Substitutions in a minibinder against the P2 subunit of phenol 2-monooxygenase

The site on the P2 subunit of Pseudomonas phenol 2-monooxygenase poses a mixed chemical problem. Aliphatic and aromatic side chains lie among carboxylates, amides and exposed backbone, spread over helices, strands and loops. A binder has to cover the nonpolar surface while offering partners to the polar groups it takes out of water.

Target sequence: MSLVFIVLQDNDNARYLVEGIVEDNPQAKVLHQPALIRIEAENRLEIRRDTMEEKFGRTWDVQEMLVDVITIGGNVDEDEERFVLEWKN

Starting minibinder, 87 residues: MSIEEAIRLLVRLSGNDPMVEEIARAAVKAYREKDASLRELKRELLREFRREYGYNDVGTAAFAIQGALAAAQGDEELLRNIRAARQ

The predicted pose of the binder on its target:
Amino acid sequence: MSLVFIVLQDNDNARYLVEGIVEDNPQAKVLHQPALIRIEAENRLEIRRDTMEEKFGRTWDVQEMLVDVITIGGNVDEDEERFVLEWKN
Amino acid sequence: MSIEEAIRLLVRLSGNDPMVEEIARAAVKAYREKDASLRELKRELLREFRREYGYNDVGTAAFAIQGALAAAQGDEELLRNIRAARQ
């Protein structure tokens, strides 16, 4: 399976997260579930600080996203600028 | 379900990862003792866990914290949805 995914708690903050993730990952699928939002893509999801700061209209920290995360699928490669989910073979 | 039952469920869903139990119990304790908003509490727990365990377990930490806090709040619907999302 090469799908990576992130599941967010469905709150106001998550709405901005979804917008930023979709912009940088146009192949991603967004699935709305009760109280949760699931975002999945083949191979890779990249979540970028600069895109999120644009969506939130303020400074934004990659670690801030984790407060809204329920679970993820994929190996994490992260620094101050981006959070990447990607399965390693 | 009780908090103990919820913690056992979280551990089982993680493949019996003992880190999940440790983190979940810390989250429940922090919930009962903190005079902070839930959002601030999650941020503090995540910061503490990352300092102690590093970046490679961030998904496990988030899962344990979110599940434990849902249990501590008595939010059965959220627990059910978290279970479904993991399976």
């Amino acid at each position: 399976m090469s799908l990576v995914f992130i599941v967010l708690q469905d709150n106001d903050n998550a709405r901005y997260l979804v917008e930023g993730i979709v912009e940088d990952n146009p192949q991603a699928k967004v699935l709305h579930q009760p109280a949760l939002i699931r975002i999945e893509a083949e191979n890779r999801l990249e979540i970028r600080r600069d895109t999120m700061e644009e969506k939130f209209g303020r400074t934004w920290d990659v670690q801030e996203m984790l407060v809204d995360v329920i679970t993820i699928g994929g190996n994490v490669d992260e620094d101050e600028e981006r959070f990447v989910l990607e399965w390693k073979n | 379900m009780s908090i103990e039952e919820a913690i056992r469920l979280l551990v089982r869903l993680s493949g019996n990862d003992p880190m999940v139990e440790e983190i979940a119990r810390a989250a429940v304790k922090a919930y009962r003792e903190k005079d902070a908003s839930l959002r601030e509490l999650k941020r503090e727990l995540l910061r503490e866990f990352r300092r102690e365990y590093g970046y490679n377990d961030v998904g496990t930490a988030a899962f344990a914290i979110q599940g434990a806090l849902a249990a501590a709040q008595g939010d059965e619907e959220l627990l059910r949805n978290i279970r479904a999302a993991r399976q």

All structures and binding outcomes here are computed predictions, not measurements.

The starting binder meets the target with three helices. Helix 3 lies over target Leu66 and Val67 and forms salt bridges to Asp68 and Glu78. Helix 4 runs across target Val69, Ile70, Val76 and Phe83, and helix 5 reaches target Val7, Pro34, Leu36 and Thr71. Every substitution is made in the binder, and each design is built on and compared with the current lead, initially the starting sequence.

Design 1. G59D puts a carboxylate in helix 4, where binder Gly59 only grazes target Ile72. Predicted affinity decreases relative to the current lead. Asp59 hydrogen-bonds to target Thr71 and the backbone of Ile72, but its neighbor Val58 loses contact with target Phe83. The new bonds may not repay the cost of partly burying a charge and disturbing the adjacent packing.

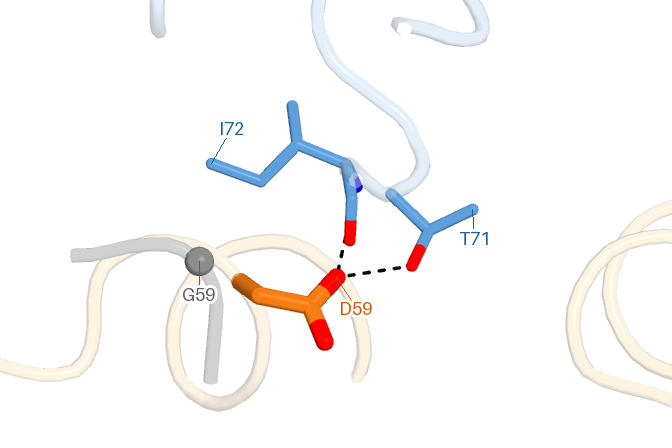
G59D beside target Thr71 and Ile72, with the old side chain in gray, the new one in orange and target residues in blue. Only one of the repeated predictions is pictured each time, with dashes for its possible hydrogen bonds; only those that persist from model to model count as bonds in the text.

Design 2. V58Q/A85F changes binder Val58, which sits against target Leu66, Val76 and Phe83, and Ala85 in helix 5, which touches target Val7. Grafting the pair onto the current lead greatly loosens its modelled grip. Gln58 keeps only Leu66, while Phe85 spreads over target Val7, Gln33, Leu36 and Arg38. A polar amide may suit the hydrophobic patch poorly, or the ring may crowd helix 5; this design cannot separate the two.

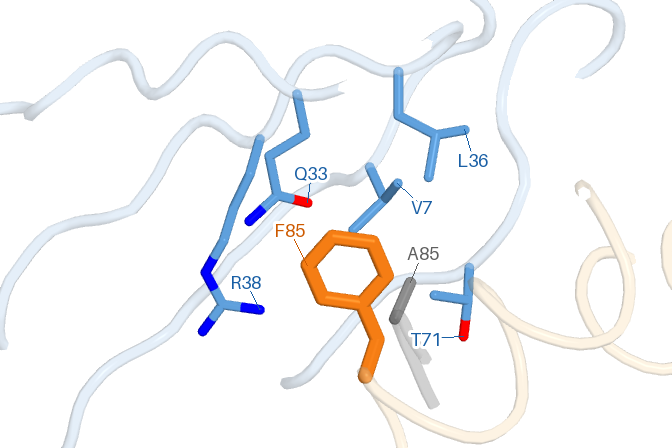
A85F with target Val7, Gln33, Leu36, Arg38 and Thr71.

Design 3. Y55F/R86E alters binder Tyr55, a loop residue with no consistent target contact, and Arg86, which hydrogen-bonds to target Thr71. The variant shows reduced predicted binding. Phe55 rests against target Glu78, and Glu86 still bonds to Thr71. Reversing a charge near an acidic target could be unfavorable, as could offering Glu78 a ring with no hydroxyl, but neither change is tested alone.

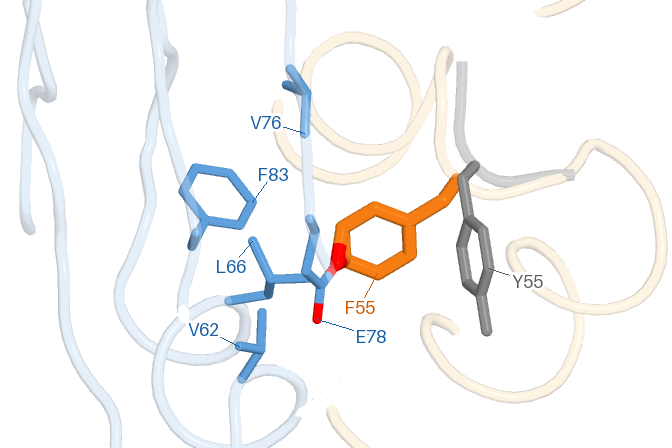
Y55F with target Val62, Leu66, Val76, Glu78 and Phe83.

Design 4. R86K exchanges the guanidinium of binder Arg86, the partner of target Thr71, for an amine. Per the model, this probably enhances recognition of the target. Lys86 keeps both the hydrogen bond and the positive charge, so the contacts do not explain the gain. R86K is carried forward in the current lead.

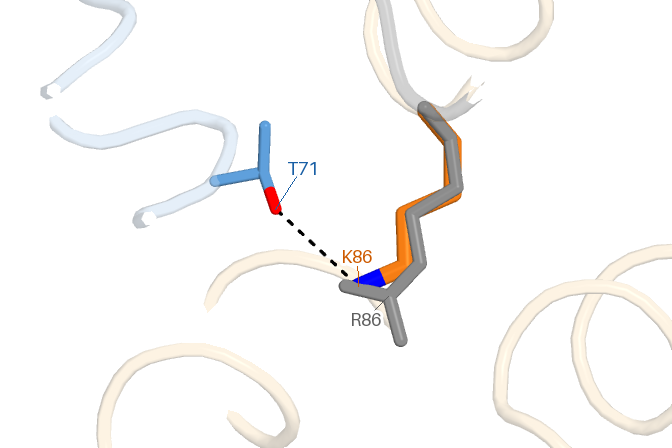
R86K next to target Thr71.

Design 5. V58W enlarges the binder valine that covers target Leu66, Val76 and Phe83. In terms of predicted binding, it is a step backward. Trp58 reaches Leu66 and Val76 but not Phe83. Binder Leu46 also parts from target Val67, and binder Ala62 from target Val69. The indole is probably too bulky to settle into this patch without shifting the surrounding helices.

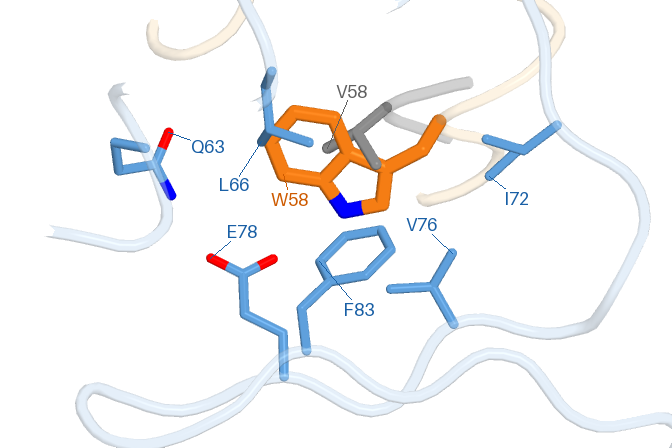
V58W among target Gln63, Leu66, Ile72, Val76, Glu78 and Phe83.

Design 6. G67A adds a methyl group to binder Gly67, a helix 4 residue that makes no lasting contact with the target. Computed affinity falls. Ala67 does not engage the target either, yet its surroundings rearrange. Binder Lys42 trades target Gln9 for the backbone of Val67 and Val69, and binder Phe63 meets target Thr71. Binder Ala62 leaves target Val69, and binder Gln66 loses its bond to the target Val67 backbone. Alanine usually stabilizes a helix, but here it may disturb close packing within the binder.

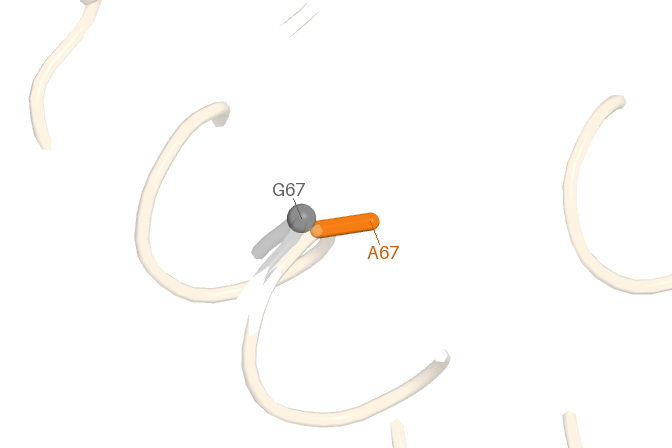
G67A, with no target residue close enough to be drawn.

Design 7. A85S adds a hydroxyl to binder Ala85, which in the current lead lightly brushes target Val7, Leu36, Arg38 and Thr71. The substitution loosens the modelled grip. Ser85 makes similarly faint contacts and finds no hydrogen bond, while binder Tyr55 comes against target Glu78. An unpaired hydroxyl beside nonpolar side chains is a plausible cost, and serine also favors a helix less than alanine does.

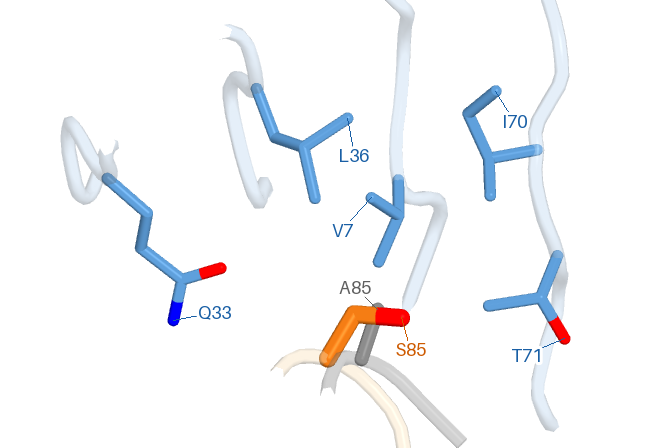
A85S near target Val7, Gln33, Leu36, Ile70 and Thr71.

Design 8. R39S shortens binder Arg39 in helix 3, which lies along target Val67 and forms a salt bridge with Asp68. The variant shows sharply reduced predicted binding. Ser39 has no salt bridge and only skims Val67. Arginine apparently does two jobs here, covering the valine with its aliphatic stem and pairing with the carboxylate through its tip.

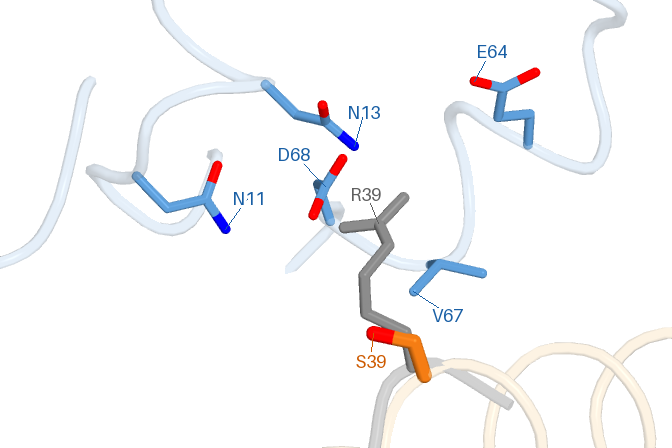
R39S with target Asn11, Asn13, Glu64, Val67 and Asp68.

Design 9. R39H places an imidazole at the same binder position, where arginine engages target Val67 and Asp68. Per the model, this probably impairs recognition, though less severely than serine does. His39 retains the Val67 contact but not the salt bridge. The order of arginine, histidine and serine suggests that packing and charge each contribute.

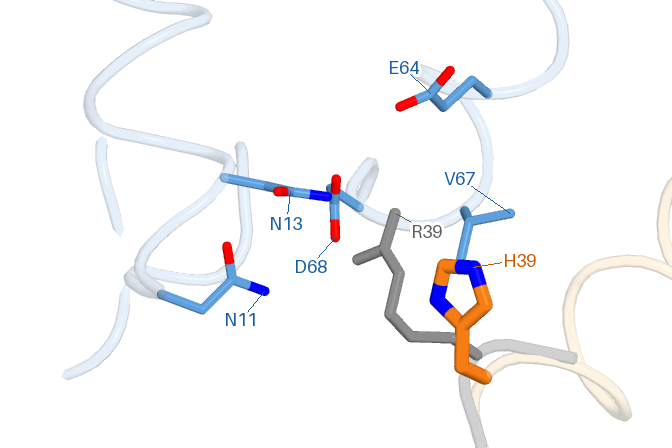
R39H with target Asn11, Asn13, Glu64, Val67 and Asp68.

Design 10. L78V trims binder Leu78 in helix 5, which has only a glancing contact with target Gln9. For predicted binding, this is a large step backward. Val78 is out of regular contact with the target, and binder Ala62 loses target Val69. So faint a contact with Gln9 hardly accounts for the drop. The leucine more likely supports the binder's helical packing, which a shorter, beta-branched residue may do poorly.

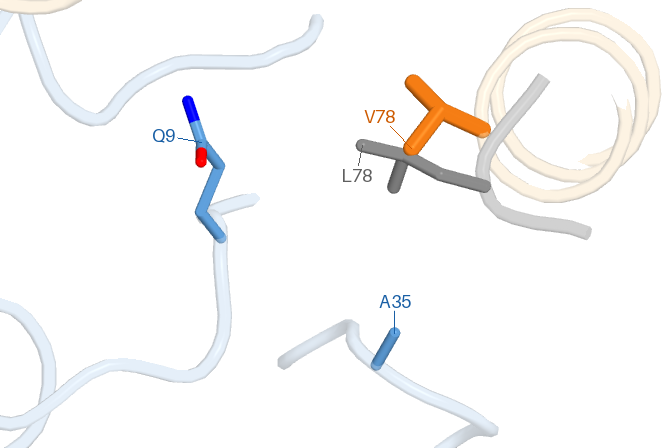
L78V near target Gln9 and Ala35.

Design 11. Q66F replaces binder Gln66, which hydrogen-bonds to the backbone of target Val67 and Val69 and leans on Ile70. Predicted affinity decreases. Phe66 contacts target Gln9 and Ile70, and binder Phe63 reaches target Thr71, but the ring cannot supply the amide's hydrogen bonds. Binder Lys42 also loses its bond to Gln9, and Leu46 its contact with target Val67. This polar stretch of the target seems to prefer a partner that can bond to it.

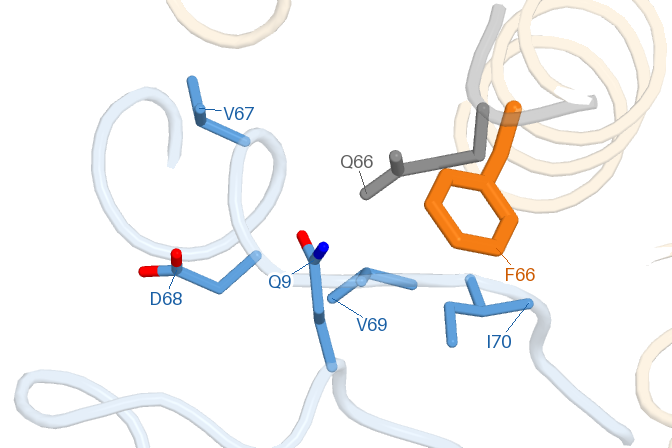
Q66F with target Gln9, Val67, Asp68, Val69 and Ile70.

Design 12. A62P/Q66N changes binder Ala62, which touches target Val69, together with Gln66 and its bonds to the target backbone. Grafted onto the current lead, the pair weakens the modelled grip. Pro62 still touches Val69. Asn66 keeps Ile70 and the bond to Val69 but loses the bond to Val67, and binder Lys42 no longer lies against that residue. The shorter amide, a proline within helix 4, or both could be responsible.

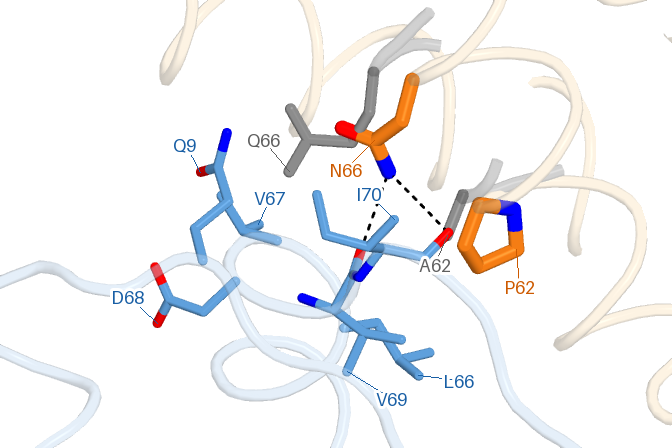
Q66N and A62P with target Gln9 and the stretch from Leu66 to Ile70.

Design 13. D57N/N81Q neutralizes binder Asp57, a loop residue without a regular target contact, and lengthens Asn81, which touches target Pro34 and hydrogen-bonds to its backbone. The variant shows essentially unchanged predicted binding. Asn57 stays clear of the target, while Gln81 gives up the hydrogen bond and rests on Pro34 and Leu36. Binder Tyr55 gains target Glu78 and binder Ala62 loses target Val69. These exchanges may roughly cancel, and the current lead stays as it is.

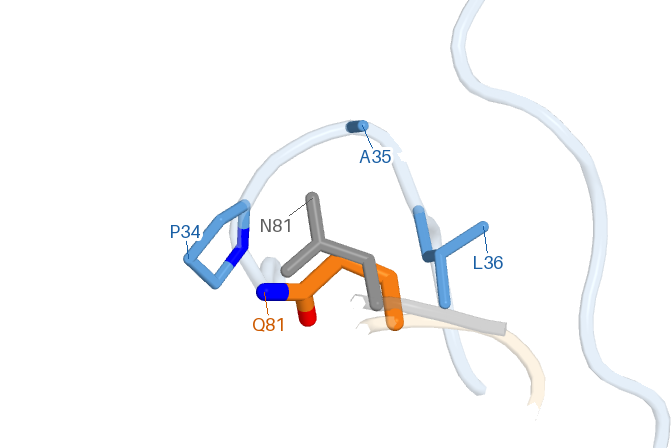
N81Q, made alongside D57N, with target Pro34, Ala35 and Leu36.

Design 14. A64V/N81Q enlarges binder Ala64, a helix 4 residue not engaged with the target, and again replaces Asn81, the partner of target Pro34. Per the model, the pair probably enhances recognition. Val64 makes no direct contact, and Gln81 touches Pro34 without a hydrogen bond. Binder Lys42 leaves target Gln9 and takes over from binder Gln66 in bonding to the backbone of target Val67 and Val69. Val64 may adjust how the helices sit, but neither substitution is isolated, and a similar Lys42 switch accompanies the predicted loss in design 6. Both substitutions join R86K in the current lead.

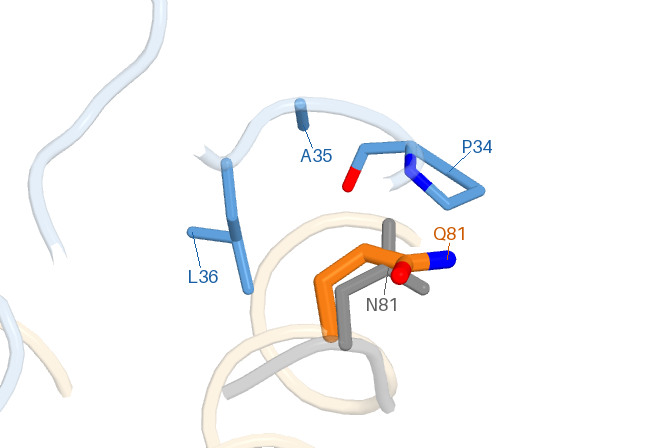
N81Q, made alongside A64V, with target Pro34, Ala35 and Leu36.

Design 15. R43V/V58W changes binder Arg43, which lies against target Val67, and Val58, now in contact with target Leu66 and Phe83. In predicted binding, this is a major step back from the current lead. Val43 scarcely reaches Val67, while Trp58 covers target Leu66, Val69, Val76 and Phe83. Binder Leu46 loses Val67, and the hydrogen bond to target Gln63 passes from binder Arg50 to Arg47. As in design 5, the indole may displace helix 3, though the share due to R43V is unknown.

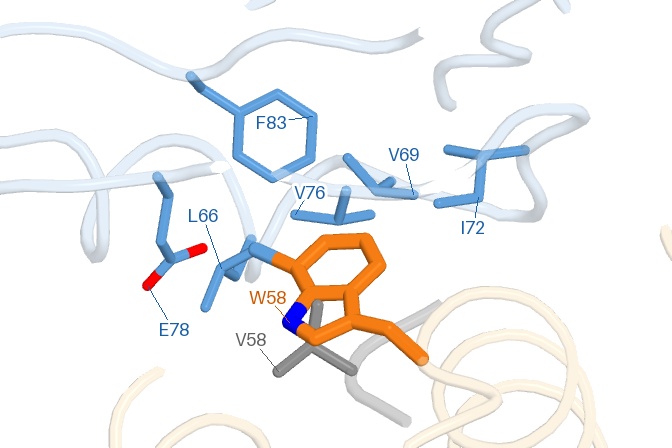
V58W with target Leu66, Val69, Ile72, Val76, Glu78 and Phe83.

Design 16. G59D returns on the updated lead, where binder Gly59 still only brushes target Ile72. Computed affinity drops steeply. Asp59 again bonds to target Thr71 and the Ile72 backbone, and binder Val58 again loses target Phe83. The same pattern in two backgrounds supports the inference that an aspartate here interferes with neighboring hydrophobic packing.

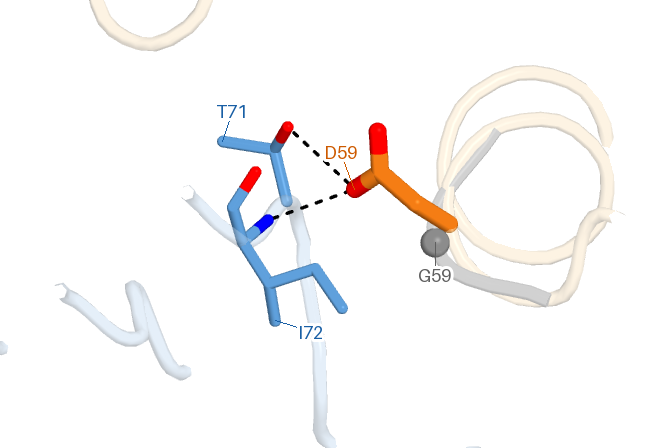
G59D in the updated lead, beside target Thr71 and Ile72.

Design 17. A70V adds bulk to binder Ala70 in helix 4, which has no persistent contact with the target. Grafting it onto the current lead improves the modelled grip. Val70 also stays off the target, and no contacts change elsewhere, so the interface offers no explanation. Better filling of space within the binder is one possibility. A70V is carried forward.

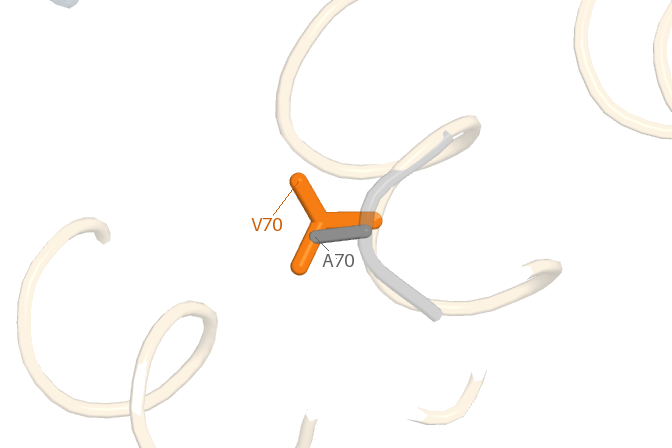
A70V, with no target residue near enough to be shown.

Design 18. I82V/A85F shortens binder Ile82, which rests on target Ile70, and enlarges Ala85, which touches target Val7. The variant shows greatly reduced predicted binding. Val82 no longer holds Ile70, Phe85 meets target Thr71 instead of Val7, and binder Ala62 loses target Val69. Helix 5 probably seats less well. Both designs containing Phe85 fare much worse, but each carries a second substitution.

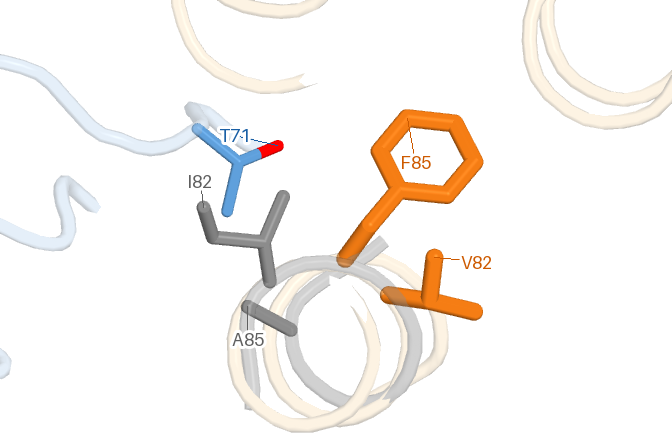
A85F and I82V near target Thr71, with the old binder laid onto the new pose.

The best design overall is design 17, which carries A64V/A70V/N81Q/R86K. It is predicted to bind far better than the starting sequence, and its interface is modelled with confidence.

Final sequence: MSIEEAIRLLVRLSGNDPMVEEIARAAVKAYREKDASLRELKRELLREFRREYGYNDVGTAAFVIQGALVAAQGDEELLRQIRAAKQ

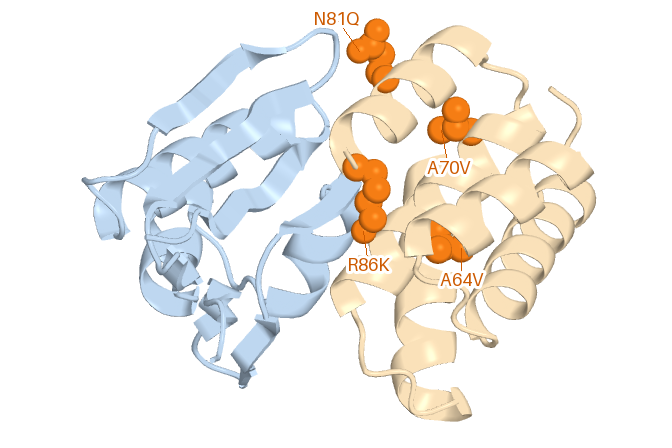
The whole final complex, with the target in pale blue, the binder in pale orange and side chains that differ from the start as orange spheres.

The predictions favor a binder that covers the target from Leu66 to Ile70 with closely fitted nonpolar groups and places positive charges at the flanks. On binder helix 3, position 39 needs a long cationic side chain to cover target Val67 and pair with Asp68. Binder Arg50 pairs with target Glu78, Lys42 bonds to the backbone of target Val67 and Val69, and Arg43 and Leu46 add packing around Val67.

On binder helix 4, the predictions favor a compact hydrophobe at 58 for target Leu66, Val76 and Phe83, and a glutamine at 66, which in the final model bonds to target Gln9. Binder Ala62 meets target Val69, and binder Phe63 and Ile82 share target Ile70. On helix 5, binder Gln81 rests on target Pro34, Ala85 suits target Val7, and lysine is preferred to arginine at 86. Away from the main contacts, the models favor Val70, Leu78 and Gly67 in the binder, along with Val64 when paired with Gln81.

The changes they disfavor are a shorter, uncharged residue at binder position 39, tryptophan at 58, aspartate at 59, phenylalanine at 66 and serine at 85, with phenylalanine at 85 also suspect. Extra hydrogen bonds or broader contact at one position are not predicted to help when they come at the expense of the packing around it.